Biochemist: The target is nitrogen regulatory protein P-II from Spiroplasma.

Target sequence: MLVKEKSNLLVVYLESGEDIEQQIQNIVREYKLIDAKITGYGYLQRMEYGVLAQVDPFFLSKILKEGLVTVTNINGLVDNRESSIMINAVDDKFERHQGRLISGIVVNSFNIILEIYKTE

Starting minibinder: MSIEEMMKELIRLMEQAIEHQEEFREAGEDDDDEFLKAWMAQAKLLEQIERLVEAIQEAKEKQ

Here is the predicted structure of the unmutated complex.
């Protein structure tokens, strides 16, 4: 993982084998982030995400996609030191995958911007 | 545009997006304006891919 600081932005370059959620947690800890906006795009070899399966009671169904996916965007927040990321992707059969990101293993590259609003 | 034509265009756009992302990462833009320009160019290309996938899905549903 490579991180560059540009004004109030952290520009993050993830490499093959790194997990998006784990590296965001590492950045939050290392840079002492409280509040930030998360955007990005890239390529994954494995993606696990949640979709709303029912509302009463509230339940997320977990979906695992093994294989190449093109992530057209992630959008998320660091809110009071906790990250939450929504992901939009297209798989190798050109089917769409959308939901709350649980884990995403990078292949080739993945680029992320964190726009910092508040640090410790 | 036919489903076959949309699939060929989708493959072309995906190849273009892979190449541009590799170039962007390797260049390591230090100028903030050039960085934002390159970031937005990739984001626009990925948006085109997403819209085309939606169009393909809609066309398949009408069959």
């Amino acid at each position: 993982m490579l991180v560059k600081e540009k004004s109030n932005l952290l520009v993050v370059y993830l490499e093959s084998g790194e997990d998006i959620e784990q590296q965001i947690q590492n950045i939050v800890r290392e840079y002492k982030l409280i509040d930030a906006k998360i955007t990005g795009y890239g390529y994954l070899q494995r993606m696990e995400y949640g979709v709303l399966a029912q509302v009463d009671p509230f339940f997320l169904s977990k979906i695992l996609k093994e294989g190449l996916v093109t992530v057209t965007n992630i959008n998320g927040l660091v809110d009071n030191r906790e990250s939450s990321i929504m992901i939009n992707a297209v798989d190798d059969k050109f089917e769409r995958h959308q939901g709350r990101l649980i884990s995403g293993i990078v292949v080739n590259s993945f680029n992320i911007i964190l726009e910092i609003y508040k640090t410790e | 545009m036919s489903i076959e034509e949309m699939m060929k265009e989708l493959i072309r756009l995906m190849e273009q997006a892979i190449e541009h992302q590799e170039e962007f990462r390797e260049a390591g833009e230090d100028d903030d304006d050039e960085f934002l320009k390159a970031w937005m160019a990739q984001a626009k290309l990925l948006e085109q891919i997403e819209r085309l996938v939606e169009a393909i899905q809609e066309a398949k549903e009408k069959q």

Structural biologist: Every binding verdict comes from a predicted interface, so structures and outcomes alike are computed, not measured.

Biochemist: Does the binder variant with E29G, L46F and Q57N hold the target more tightly?

Structural biologist: Seemingly not; its predicted grip loosens greatly. Originally, E29 makes a backbone hydrogen bond to target K6, L46 rests on target Y41 and T72, and Q57 meets target R96. The variant has no reliable pose, so the cause is unclear.

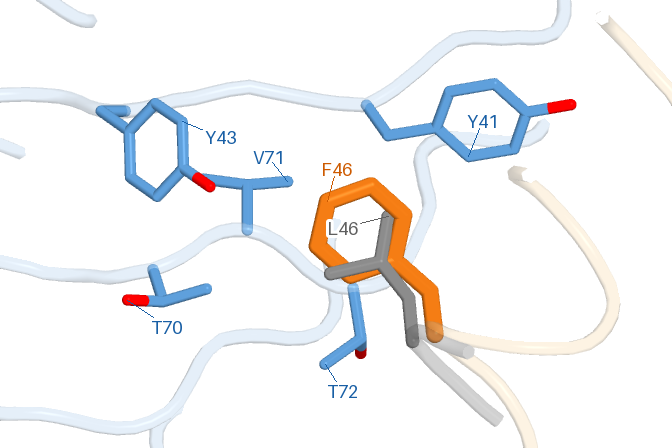
L46F near target Y41, Y43 and T72, with the old side chain gray, the new one orange and target residues blue. Dashes in these pictures mark polar contacts in a single prediction; the description keeps to bonds found in a majority of the models.

Biochemist: Are F24H, L46Y and E54F together deleterious?

Structural biologist: Yes, deleterious in the prediction. The binder's placement becomes uncertain. F24 had touched target N111, and phenylalanine cannot reproduce E54's salt bridge to target R96, which may contribute.

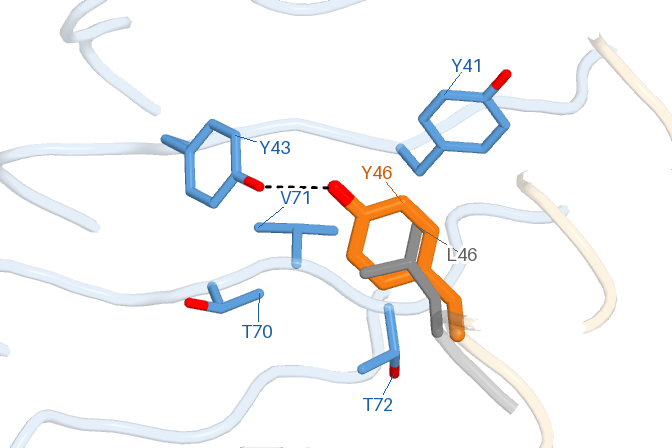
L46Y beside target Y41, Y43 and T72.

Biochemist: Would M7V, L10H and L46I hurt the binder's grip?

Structural biologist: Yes, they are expected to weaken it severely. No dependable pose emerges. M7 and L10 both lay against target F94, and shorter or more polar replacements may cover that ring poorly.

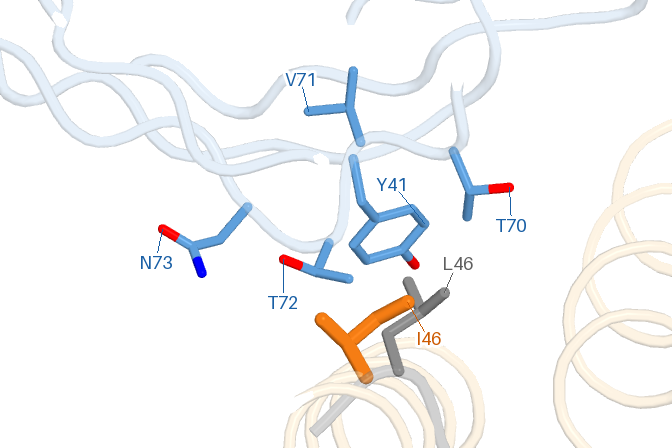
L46I laid onto the earlier pose, near target Y41 and T72.

Biochemist: Should M14Q with E54F be avoided?

Structural biologist: Yes, predicted binding drops. Q14 hydrogen-bonds to target T70 but leaves target F94, as does binder I11. F54 still touches target R96, without the salt bridge. The new hydrogen bond apparently cannot repay those losses.

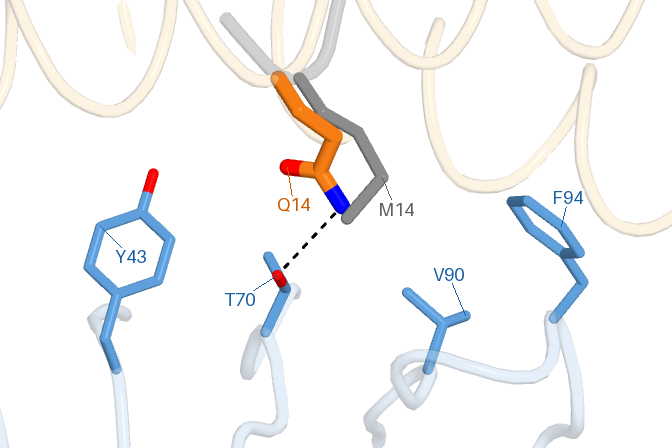
M14Q near target T70 and F94.

Biochemist: Tell me whether L10N, W39S and Q57D leave binding better or worse than the baseline.

Structural biologist: Far worse, as modelled. W39 had spread across target T39 to Y41 and N111 to I113. Serine cannot fill that space, a plausible reason the binder finds no settled position, though the other substitutions may contribute.

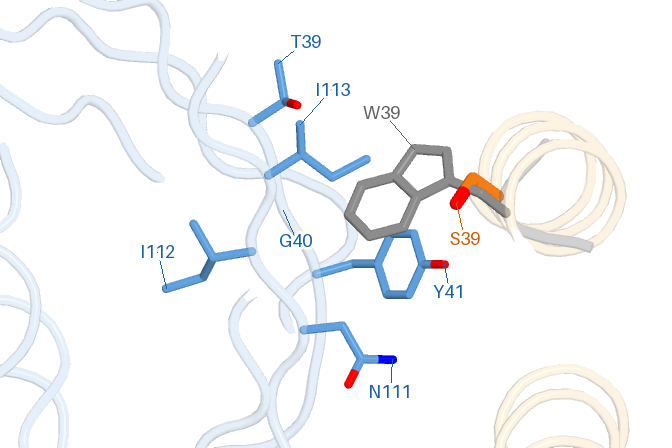
W39S laid onto the earlier pose, near target Y41, N111 and I113.

Biochemist: Does binding get worse or better with E50W?

Structural biologist: Better, by the prediction, and this becomes the baseline. Glutamate had a hydrogen bond to target T72 and a salt bridge to target R96. Tryptophan lies against both and reaches target N88, A89, V90 and Q98. Covering these strands with a broad ring probably outweighs the lost polar bonds.

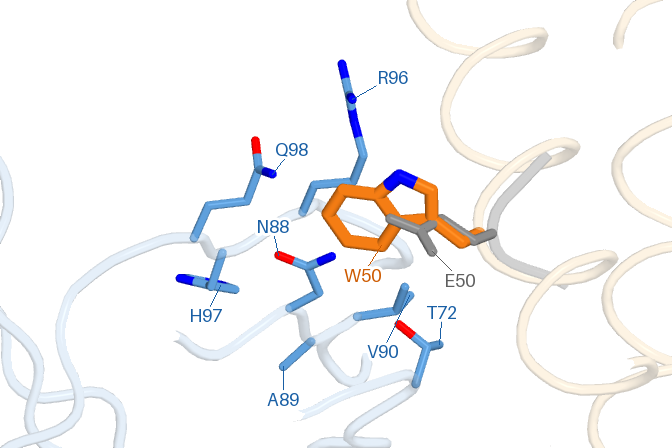
E50W among target T72, N88, V90 and R96.

Biochemist: Does the variant with Q21L and W50T hold on more tightly?

Structural biologist: Seemingly not; its computed grip is far looser. The pose is uncertain, but leucine cannot keep Q21's hydrogen bond to target S109, and threonine lacks W50's reach.

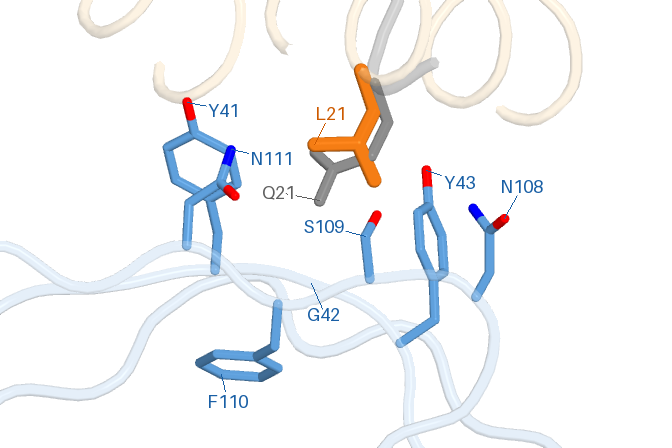
Q21L near target Y41, Y43 and S109.

Biochemist: Is combining F35G, W39M and W50R deleterious?

Structural biologist: Yes, predicted to be severely so. Three aromatic rings disappear, including F35's against target K6, V11 and I113, and no convincing pose remains. R50 might also repel target R96.

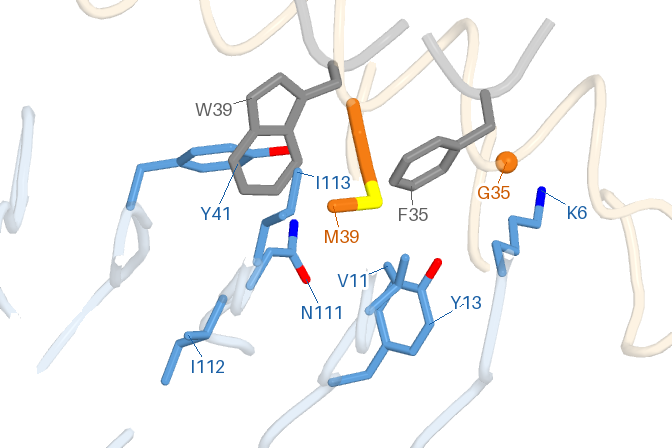
W39M and F35G near target V11, Y41 and I113.

Biochemist: Would Q21K with L46I hurt the grip?

Structural biologist: Yes, modelled binding weakens sharply. Both original residues touched target Y41. An added charge or a side chain branching close to the backbone may fit poorly there, but there is no trustworthy pose to confirm it.

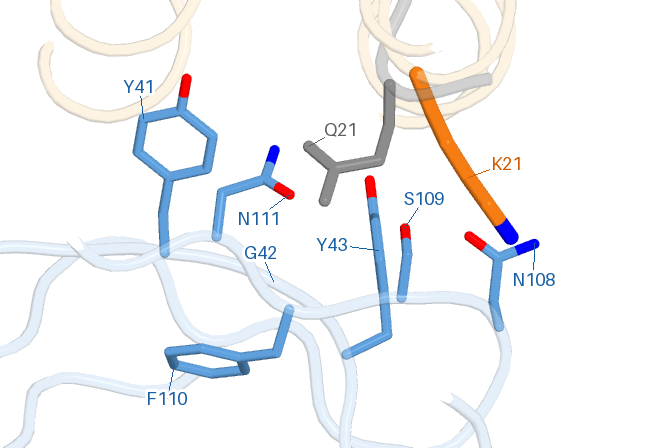
Q21K laid onto the earlier pose, near target Y41, Y43 and S109.

Biochemist: Should E29D, L36Y and E54Q be avoided?

Structural biologist: No, together they boost predicted binding and are carried forward. E29 only grazed target K4, whereas D29 forms a salt bridge with it and hydrogen bonds with target K6 and Y13. Y36 reaches target L9, where leucine had no steady partner. These gains seem to outweigh the salt bridge to target R96 that Q54 gives up.

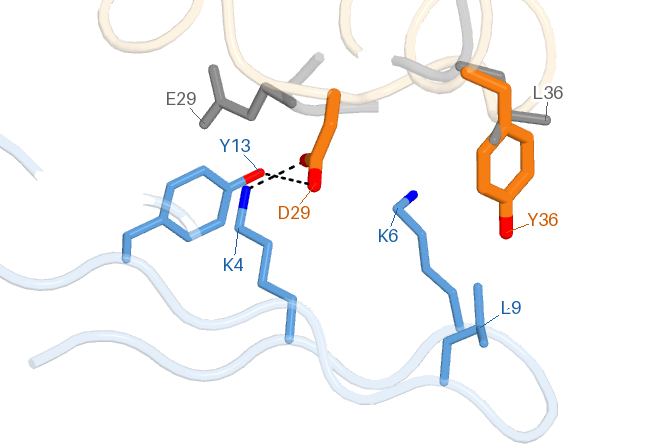
E29D and L36Y beside target K4, K6, L9 and Y13.

Biochemist: Tell me whether M7E, M14R and I18Y leave binding better or worse than the baseline.

Structural biologist: Neither; predicted binding looks about equal, so the baseline stays. E7 lets go of target F94, while residue 14 shifts from target T70 onto that ring. Y18 keeps its hold on target Y43 and adds target N108. Gains and losses may cancel.

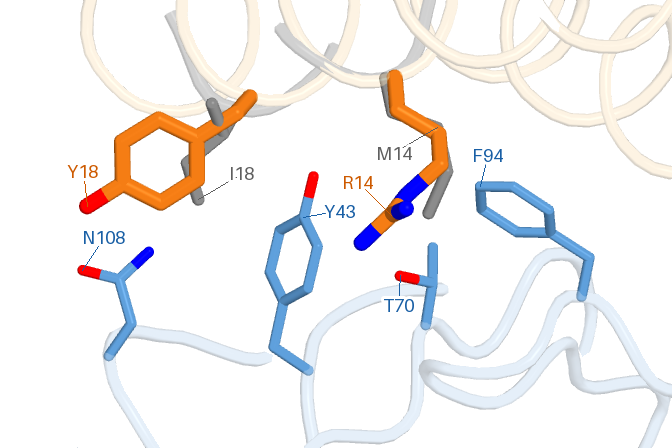
I18Y and M14R near target Y43, F94 and N108.

Biochemist: Can you tell me whether binding gets worse or better with M7K, V53A and Q57E?

Structural biologist: Better is the prediction, and all three are kept. E57 adds a salt bridge to target R96, where glutamine only hydrogen-bonded. K7 still touches target F94, and A53 still meets target V90 and R96. The charge pairing may help, and the smaller alanine may let the helix settle closer.

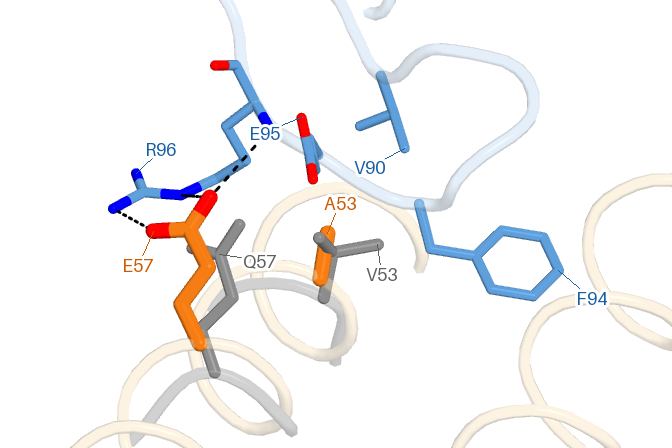
V53A and Q57E near target V90, F94 and R96.

Biochemist: Does the variant with M14R, F24L and G28T hold on more tightly?

Structural biologist: Seemingly yes, as computed, making it the baseline. Glycine had no steady contact, but T28 nestles against target K4 and Y13 and hydrogen-bonds to target K6 and Y13, a plausible source of the gain. Residue 14 moves from target V90 and F94 to L68, and residue 24 from target N111 to Y41.

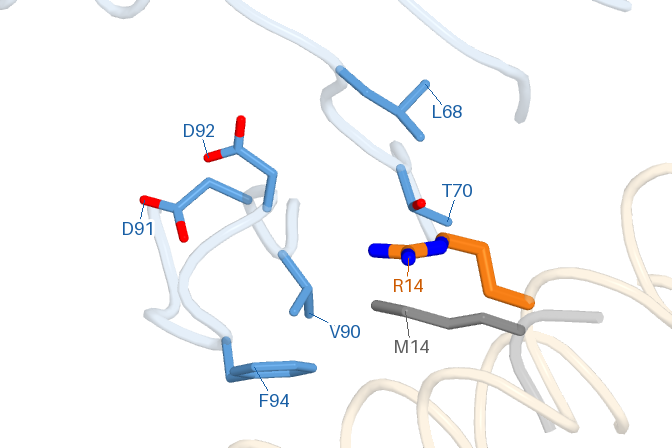
M14R near target L68, V90 and F94.

Biochemist: Are R14Q, L24I and F35L together deleterious?

Structural biologist: Yes, strongly deleterious as modelled. L35 loses the ring's contacts with target K6, V11 and I113, and I24 only brushes target Y41. Q14 trades target L68 for a hydrogen bond to target T70. Thinner packing is the likely cost.

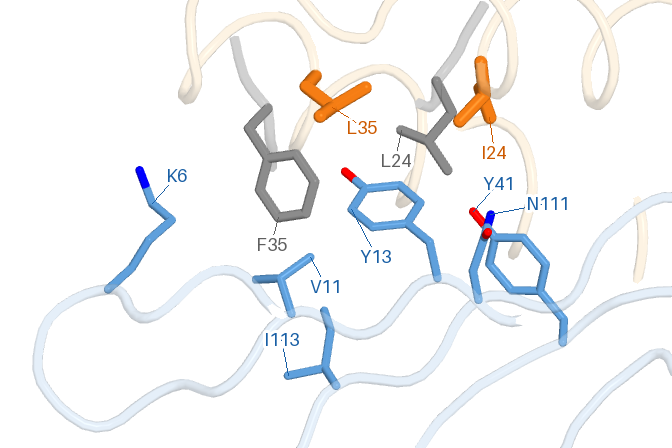
F35L and L24I near target V11, Y41 and I113.

Biochemist: Would R25K with L46F hurt the grip?

Structural biologist: No, they are predicted to improve it, and both stay. F46 keeps leucine's contacts with target Y41 and T72 and adds target G42, Y43 and T70. K25 remains on target Y13 but loses a salt bridge to target E15, so the ring is the likelier contributor. L46F was also in the first variant, which suggests that its companions or surroundings matter.

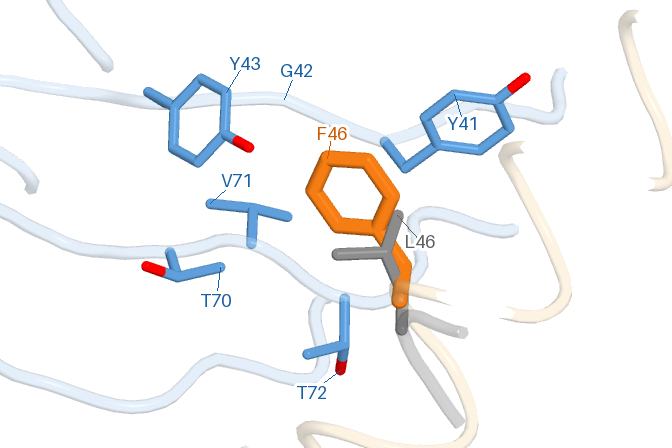
L46F among target Y41, G42, Y43, T70 and T72.

Biochemist: Should F35V, W39F and I49F be avoided?

Structural biologist: As a set, yes; computed binding drops steeply. V35 loses target V11 and I113, and F39 loses target G40. F49 touches target T70, T72 and V90, just as isoleucine did. Shrinking the two aromatic residues probably does the damage.

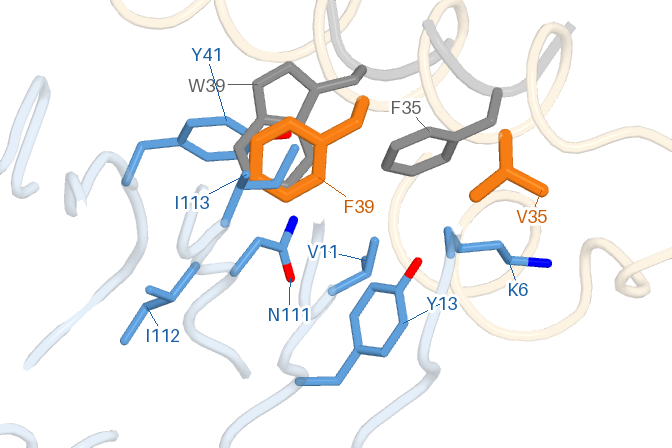
W39F and F35V near target V11, Y41 and I113.

Biochemist: Tell me whether K7Y, F46I and I49L leave binding better or worse.

Structural biologist: Far worse, in the prediction. The binder cannot be placed reliably, so contacts give no explanation. Losing F46's broad contact around target Y41 may matter: every variant with isoleucine here fares badly, though none isolates it.

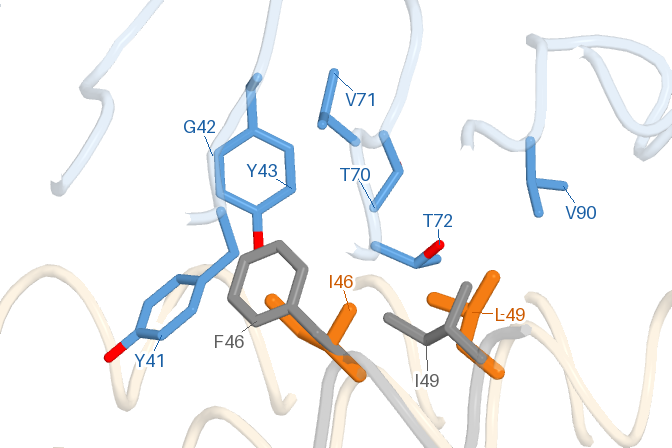
F46I and I49L near target Y41, T70, T72 and V90.

Biochemist: Does binding get worse or better with W39L and F46Y?

Structural biologist: It is expected to get much worse. L39 retains only target I113 from tryptophan's wide footprint, and binder F35 loses that same partner. Y46 hydrogen-bonds to target Y43 and keeps most of its packing, so suspicion falls mainly on W39L.

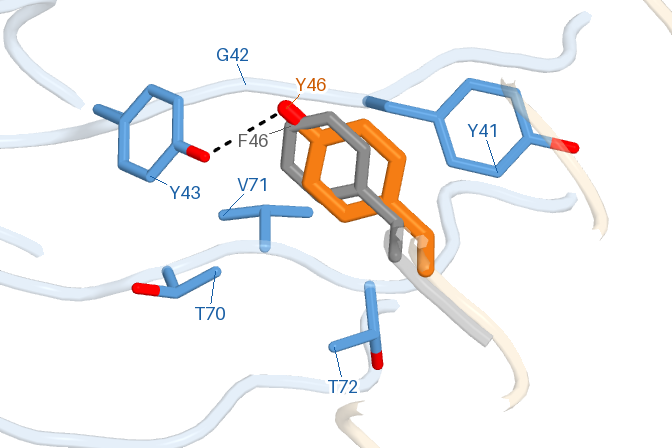
F46Y beside target Y41, Y43, T70 and T72.

Biochemist: Which design is best overall?

Structural biologist: The baseline that gained R25K and L46F, which is predicted to bind far better than the start. It carries M7K, M14R, F24L, R25K, G28T, E29D, L36Y, L46F, E50W, V53A, E54Q and Q57E.

Its sequence: MSIEEMKKELIRLREQAIEHQEELKEATDDDDDEFYKAWMAQAKLFEQIWRLAQAIEEAKEKQ

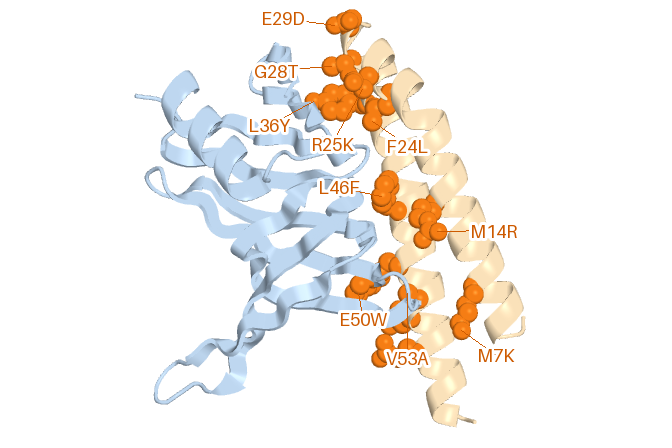
The final complex, with the target pale blue, the binder pale orange and side chains that differ from the start as orange spheres.

Biochemist: What does this target want from a binder?

Structural biologist: The predictions favor a row of aromatic side chains on the binder's second helix, laid across the target's strands. F35 covers target V11 and I113, W39 spans target G40, Y41 and N111 to I113, F46 sits between target Y41 and T72, and W50 reaches from target T72 to R96. Only W50's benefit is shown by a lone substitution.

Around that core, they favor acidic residues facing positive charges: binder D29, D32 and E57 pair with target K4, K6 and R96, respectively. Hydrogen-bonding side chains seem to suit binder positions 21 and 28, and nonpolar ones at 10 and 11 cover target F94.

They disfavor variants that shrink binder F35, W39 or W50, put isoleucine at 46, or replace Q21 with leucine or lysine, although all those warnings come from combined substitutions. A salt bridge, by contrast, appears expendable when broader packing takes its place.